User: How can a nanobody grip a surface that mixes acidic, basic and oily side chains across helix and strand? The target is the acylphosphatase-like domain-containing protein from Ignisphaera aggregans.

Target sequence: MMCLKIYIKGVVKGVGYLAYIYIQAERLSIKGYARYFSDDIVEVVAIGSEDTVSRFVDRLRFHDTMAIVNNIEINKCSDIALTNVESFEIYFS

Starting nanobody: EVQLVESGGGVVQPGGSLRLSCVASRITVSKNIMAWYRQTPGNQRDWLATIYNDGTTNYADSVKGRFTVSRDNAKNTVYLQMNSLRPEDTALYYCRDFNNGYWGQGTLVTVSS

Predicted structure:
């Protein structure tokens, strides 16, 4: 089981990127959330098997939306409470 | 561009040991999540071990207690120490930079009597 906290910087608001992230998370059975951290940063928490989380991150990087991804920062989750999350949620602010 | 070069593979008897190395360029291994995978013919790559940027590690059940992932930050190198090797450990072994999605070319490990 892997838990990542991911920050995606770029042109990510108003371009269908959050909805795209949701669809990929559902397809890969990823748990966690995505939200706008700021106008140009999306925060994603991804919880799943090492294989499925790896594939999910690749889909965030190689997406087919109007978004422009300039930078992706990835770190291990520090919050153990996230290990009990059973769904993937989106927060539009 | 990121390059990952695995080495240290070879032929070894059952019960033997090998240490694999993954030398990275254009990234800093201590800032990234690094992992080892292996692949047998006709199968997908199987995850084996991860070393996180904070230095913590995780292992697949099939290798726990036999394999150890580590790194040397001064040499920008990730290691996989493989002990008590079995014929089923025969595979092509890959290092991966998880943050950038890059794979190395692989190093072959053969365990045979």
């Amino acid at each position: 089981m892997m838990c990542l906290k991911i920050y995606i910087k770029g042109v990510v608001k108003g371009v269908g990127y959050l909805a795209y992230i949701y669809i990929q998370a559902e397809r890969l059975s990823i748990k966690g959330y995505a939200r706008y951290f700021s106008d140009d940063i999306v925060e994603v928490v991804a919880i799943g098997s090492e294989d499925t989380v790896s594939r999910f991150v690749d889909r965030l990087r190689f997406h087919d939306t109007m978004a422009i991804v300039n930078n992706i920062e990835i770190n291990k989750c520090s919050d153990i409470a996230l290990t009990n999350v059973e769904s993937f949620e989106i927060y539009f602010s | 561009e990121v390059q990952l070069v695995e080495s240290g593979g070879g032929v070894v008897q059952p019960g033997g040991s090998l240490r694999l190395s993954c030398v990275a360029s254009r990234i800093t291994v201590s800032k990234n999540i690094m992992a080892w995978y292996r692949q047998t013919p006709g199968n997908q790559r199987d995850w084996l071990a991860t070393i996180y940027n904070d230095g913590t590690t995780n292992y697949a059940d099939s290798v726990k207690g036999r394999f150890t992932v580590s790194r040397d930050n001064a040499k920008n190198t990730v290691y996989l120490q493989m002990n008590s090797l079995r014929p089923e450990d025969t595979a092509l072994y890959y290092c991966r930079d998880f943050n950038n999605g890059y794979w190395g070319q692989g190093t072959l490990v053969t365990v045979s009597s």

Advisor: It has to cover the oily groups while giving partners to the polar ones it shields from water. All structures and effects here are computed predictions, judged at the interface, and none is measured. Residues are numbered sequentially along each chain, without an antibody scheme. Each round tests a mutation in the parent sequence, the best binder so far.

User: How does Asn58→Tyr in CDR2 fare against the starting sequence?

Advisor: It is predicted to fare worse. Asn58 hydrogen-bonds to the target's Glu50, whereas the tyrosine variant has no reliable placement. The ring may be too bulky, but that is an inference.

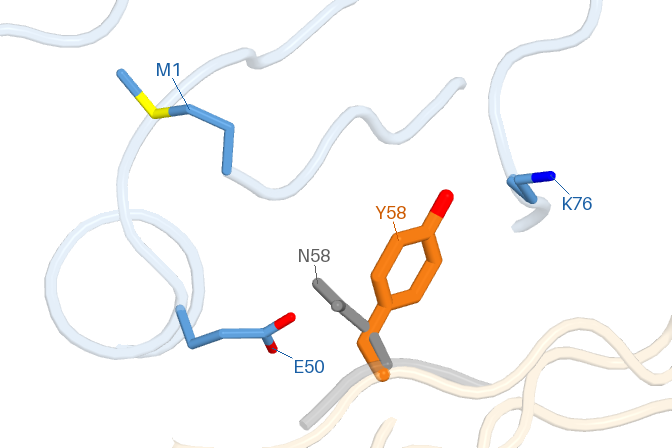
Asn58→Tyr near the target's Met1, Glu50 and Lys76, with the old side chain gray, the new one orange and target residues blue. Here and below, any dashes link polar atoms that lie close in one sampled model; a bond that most other predictions lack is treated as absent in the text.

User: Would Gly101→Ser in CDR3 compromise the binder's hold?

Advisor: Unlikely; the predicted hold tightens. Glycine only grazes the target's Asp58 and Arg61, while serine hydrogen-bonds to both and rests against its Phe62. A small hydroxyl seems to suit this charged spot. The binder's Tyr37 and Trp47 also gain hydrogen bonds, though its Asp46 nears the target's like-charged Asp51. Ser101 joins the parent sequence.

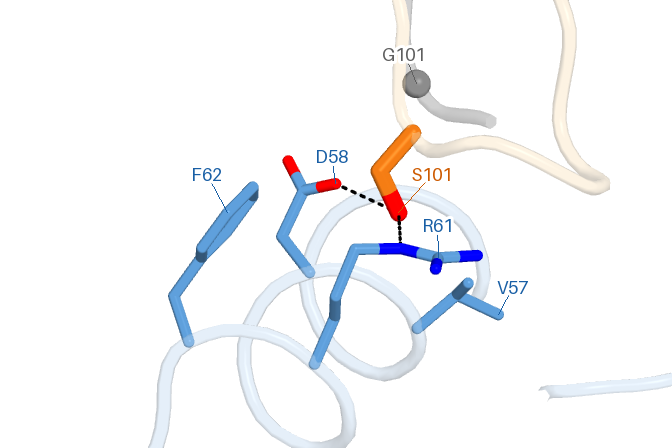
Gly101→Ser beside the target's Asp58, Arg61 and Phe62.

User: Would Arg96→Gly, also in CDR3, disrupt binding?

Advisor: Yes, predicted binding is badly disrupted. Arg96 forms a salt bridge with the target's Asp58 and hydrogen-bonds to the side chain and backbone of its Ser54. Glycine can supply none of this, and the modelled complex becomes uncertain. The arginine probably anchors the loop to the helix, and it stays.

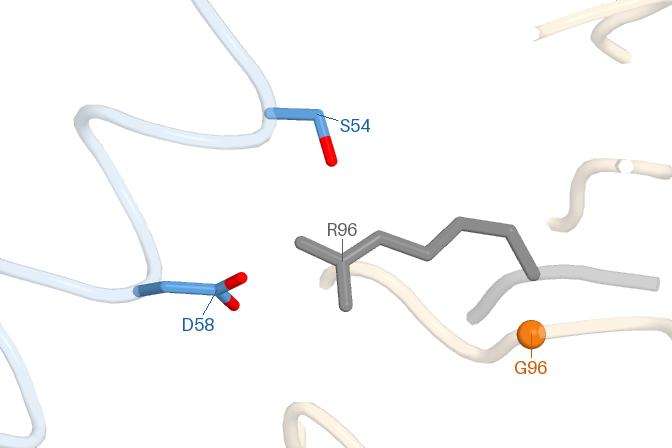
Arg96→Gly opposite the target's Ser54 and Asp58.

User: Will Asp54→Tyr in CDR2 let the binder engage more strongly?

Advisor: No, much less strongly in the prediction, with no dependable arrangement of the proteins. Asp54 only brushes the target's Lys76, so its contacts do not explain the loss. Its charge or its role in shaping the loop might matter.

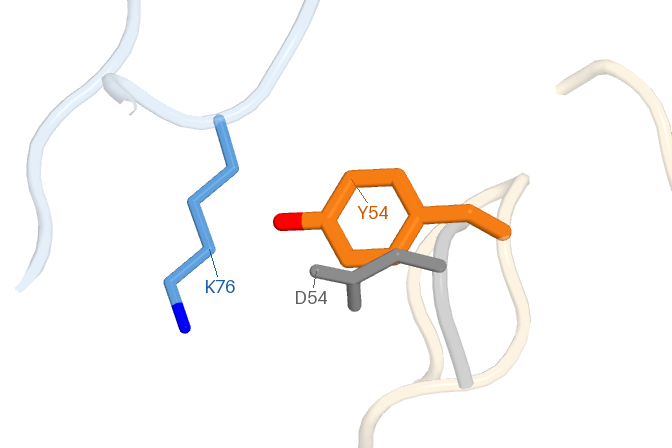
Asp54→Tyr near the target's Lys76.

User: After Asn99→Arg in CDR3, does binding go down?

Advisor: Yes, predicted binding drops sharply. Asn99 hydrogen-bonds to the backbone of the target's Ile74, while its own backbone bonds to the target's Arg61. The arginine variant cannot be placed with confidence. A short amide may fit against this strand in a way a long, charged chain cannot.

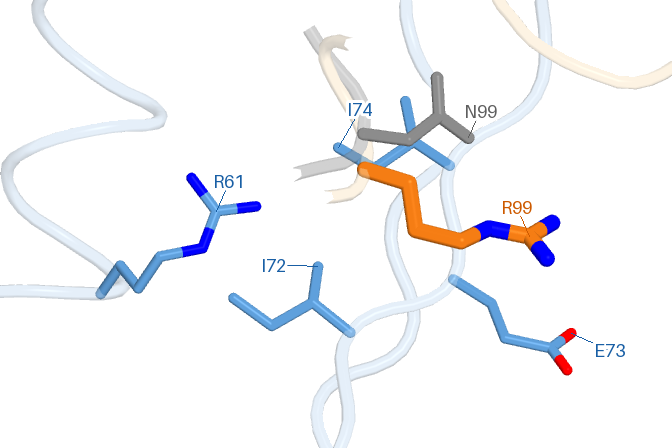
Asn99→Arg near the target's Arg61, Ile72 and Ile74.

User: Is Asn99→Trp likely to gain or lose affinity?

Advisor: It is likely to lose a great deal of predicted affinity. Again no trustworthy complex emerges to replace the one with asparagine's hydrogen bonds. Tryptophan is uncharged, so size or bonding geometry may be the shared problem. Asn99 stays.

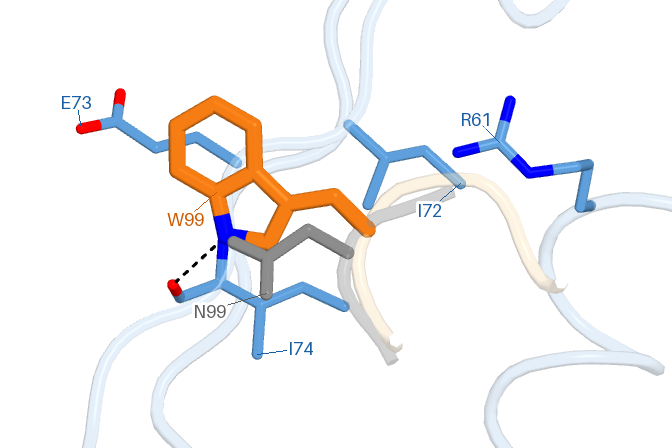
Asn99→Trp near the target's Arg61, Ile72 and Ile74.

User: How does Asn58→Asp compare with the parent sequence?

Advisor: It is predicted to fare better. The hydrogen bond to the target's Glu50 gives way to two negative charges close together, normally a penalty, so the local contacts do not explain the gain. Elsewhere, the binder's Phe98 gains contact with the target's Leu4, which may contribute. The mutation is carried forward.

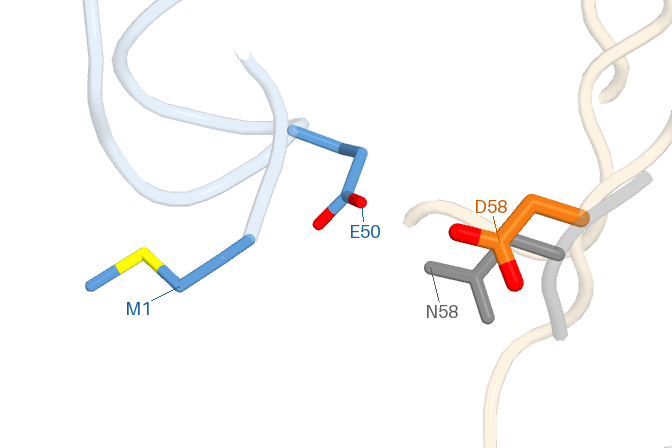
Asn58→Asp near the target's Met1 and Glu50.

User: Would Ile33→Asn in CDR1 compromise the hold?

Advisor: Yes, the predicted hold suffers severely. Ile33 lies against the target's Ile74 and Asn75, and with asparagine the binder's position is unresolved. A polar amide is probably a poor cover for this partly oily strand surface.

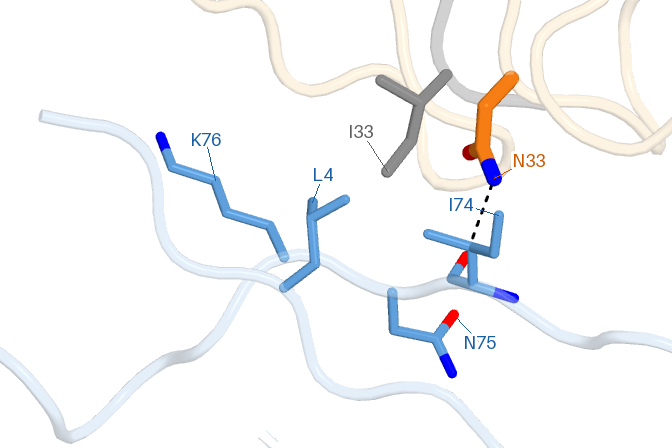
Ile33→Asn near the target's Leu4, Ile74 and Asn75.

User: Would Ile33→Met disrupt binding?

Advisor: No, it enhances predicted binding. Methionine keeps the contact with the target's Ile74 and trades Asn75 for Met2 and Leu4. Its flexible, nonpolar chain plausibly reaches further across this hydrophobic patch.

The surroundings shift too. The binder's Asp58 gains a salt bridge with the target's Lys76, and Asn99 bonds to the backbone of the target's Ile72. The binder's Tyr37 and Gln44 lose hydrogen bonds, while its Asp46 no longer sits near the target's Asp51. Met33 enters the parent sequence.

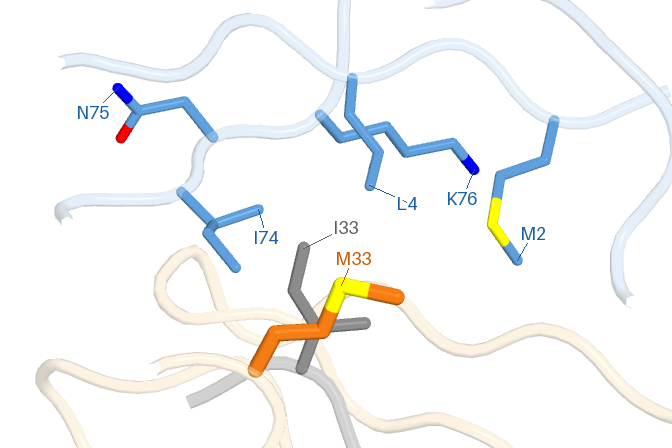
Ile33→Met with the target's Met2, Leu4 and Ile74.

User: Will Phe98→Trp in CDR3 let the binder engage more strongly?

Advisor: Yes, more strongly, as modelled. In the current parent sequence, phenylalanine rests on the target's Ser54. Tryptophan spreads across its Met2, Leu4, Glu50, Val53, Ser54 and Val57, so the larger ring appears to fill the largely nonpolar space between strand and helix. The binder's Tyr37 gains contact with Glu50, though Arg96 loses its bond to the Ser54 backbone. Trp98 is kept.

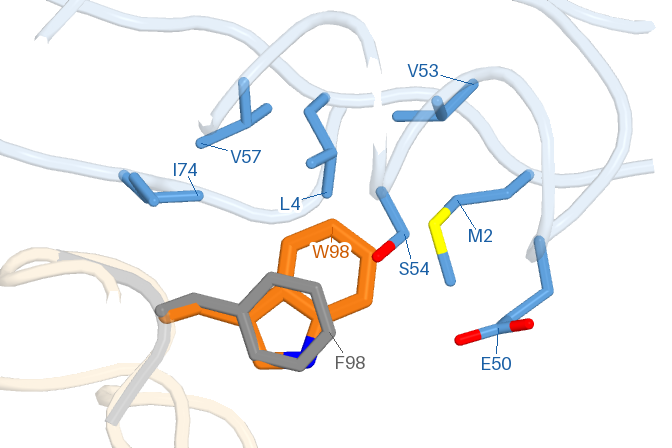
Phe98→Trp among the target's Met2, Leu4, Glu50, Val53, Ser54 and Val57.

User: Does binding go down after Ser101→Tyr?

Advisor: Yes, it is predicted to fall steeply. Serine here hydrogen-bonds to the target's Asp58 and touches its Phe62. Tyrosine merely leans on that aspartate and loses both interactions. It too has a hydroxyl, but the ring probably holds it too far out.

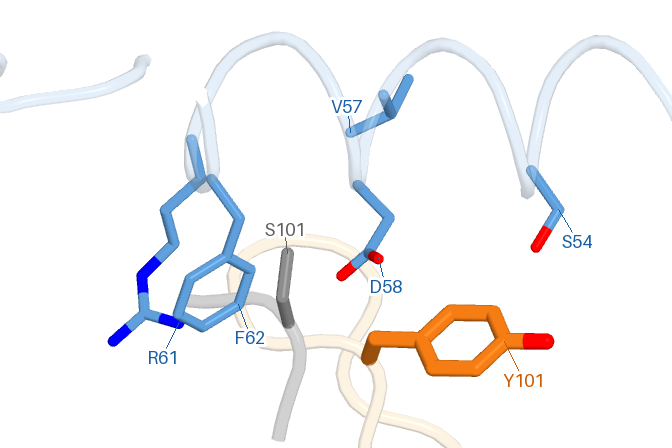
Ser101→Tyr beside the target's Asp58, Arg61 and Phe62.

User: Is the binder's Asp58→His likely to gain or lose affinity?

Advisor: It is expected to lose much affinity. Aspartate pairs with the target's Lys76, which histidine scarcely reaches. Without a negative charge it cannot form that salt bridge, which probably accounts for the loss.

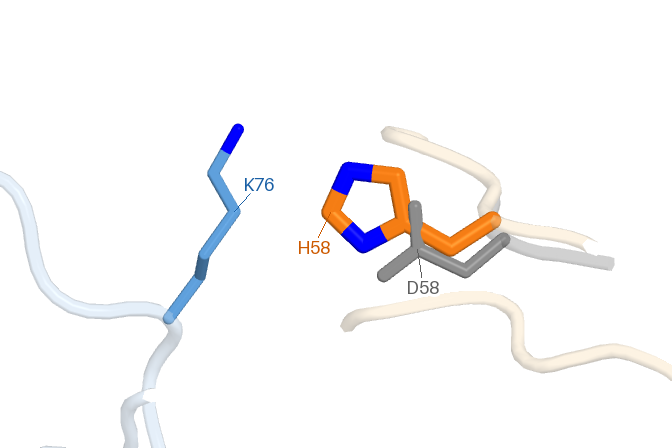
The binder's Asp58→His near the target's Lys76.

User: How does Tyr52→Asn in CDR2 fare?

Advisor: Far worse, by prediction. Tyrosine lies along the target's Lys76. Asparagine touches both Asn75 and Lys76 and even bonds to the lysine's backbone, but neighboring contacts rearrange. The binder's Met33 shifts from the target's Met2 toward Asn75 and Lys76, Trp47 swaps Glu50 for Met2, and Asn53 loses its bond to Asn75. The ring may help keep its neighbors aligned.

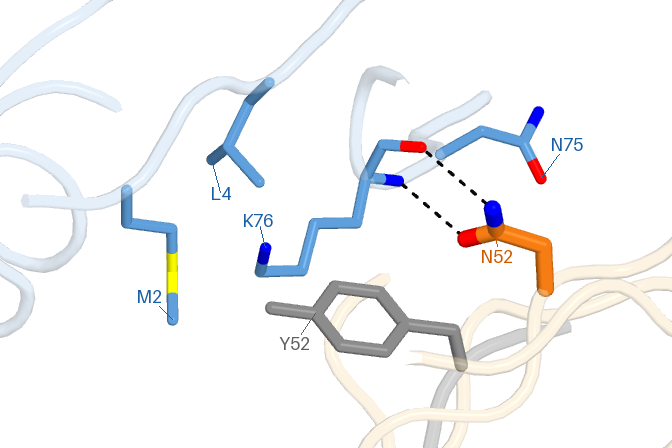
Tyr52→Asn near the target's Met2, Asn75 and Lys76.

User: Would the binder's Asp58→Arg compromise its hold?

Advisor: Yes, the modelled hold weakens greatly. Arginine replaces the salt bridge to the target's Lys76 with a hydrogen bond to its Met1 backbone, and the binder's Tyr37 loses contact with Glu50. Positive charge probably sits poorly near the lysine. Together with tyrosine and histidine, this suggests a preference for a small, ideally acidic residue.

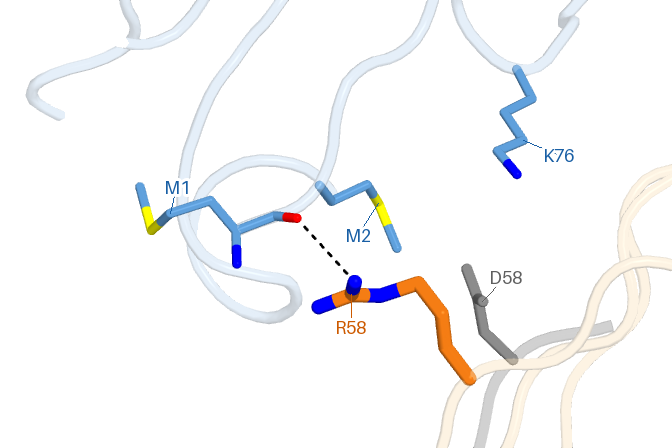
The binder's Asp58→Arg near the target's Met1, Met2 and Lys76.

User: Would Asn100→Phe in CDR3 disrupt binding?

Advisor: Yes, predicted binding weakens. Asparagine hardly meets the target's Arg61, while phenylalanine settles against it. Aromatic rings often pair well with arginine, so the contacts leave this loss unexplained. Asn100 stays.

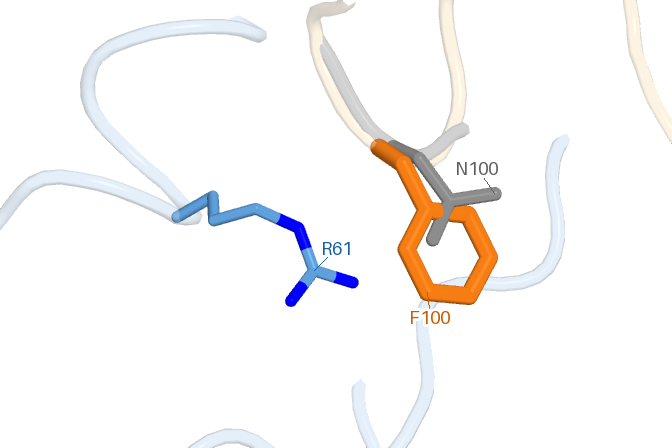
Asn100→Phe beside the target's Arg61.

User: Will Asn99→Glu let the binder engage more strongly?

Advisor: No, it is predicted to engage far less strongly. Glutamate keeps the backbone bond to the target's Arg61 and lies along its Ile72, Glu73 and Ile74, but the hydrogen bond to the strand moves from Ile72 to Ile74. Its charge may be unwelcome near Glu73. More broadly, every replacement tried here is larger than asparagine, suggesting a need for a compact amide.

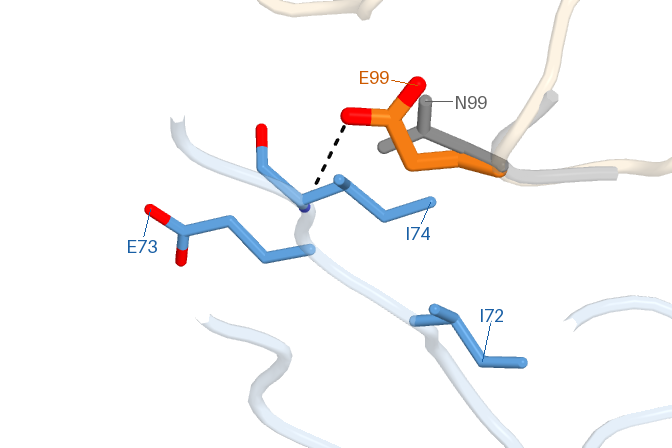
Asn99→Glu along the target's Ile72, Glu73 and Ile74.

User: Which design comes out best overall?

Advisor: The one combining Ile33→Met, Asn58→Asp, Phe98→Trp and Gly101→Ser. It is predicted to be far better than the start, with a confidently modelled interface.

Final sequence: EVQLVESGGGVVQPGGSLRLSCVASRITVSKNMMAWYRQTPGNQRDWLATIYNDGTTDYADSVKGRFTVSRDNAKNTVYLQMNSLRPEDTALYYCRDWNNSYWGQGTLVTVSS

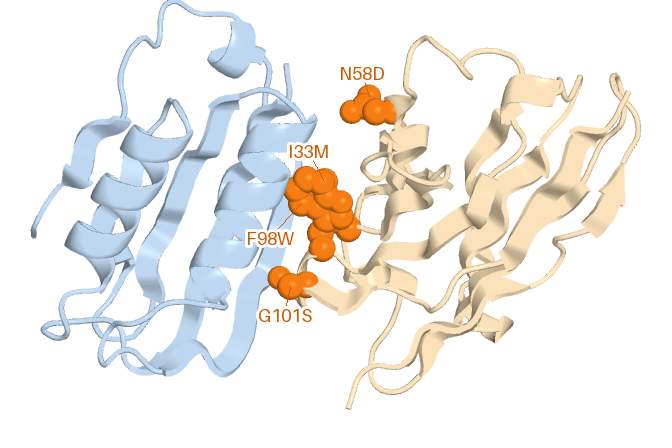
The whole final complex, with the target pale blue, the binder pale orange and the side chains that differ from the start as orange spheres.

User: What does this target want from a binder?

Advisor: The predictions favor a nonpolar center with closely fitted polar contacts around it. A flexible, oily Met33 and a broad aromatic Trp98 cover the target's Met2 and Leu4, extending to its Ile74 and its helix respectively. Opposite charges flank them: the binder's Arg96 meets the target's Asp58, and the binder's Asp58 meets the target's Lys76, which also contacts the ring of Tyr52.

Small hydrogen-bonding side chains are favored at binder positions 99 and 101, with asparagine against the strand backbone and serine against the target's Asp58. The binder's Tyr37 and Trp47 contact the target's Glu50, and its Asn53 bonds to Asn75, though these positions are untested.

The predictions argue against removing Arg96 or the Tyr52 ring, putting a polar amide at binder position 33, or placing bulk or positive charge at 58. They also disfavor larger side chains at 99 and 101, and the aromatic rings tried at 54 and 100.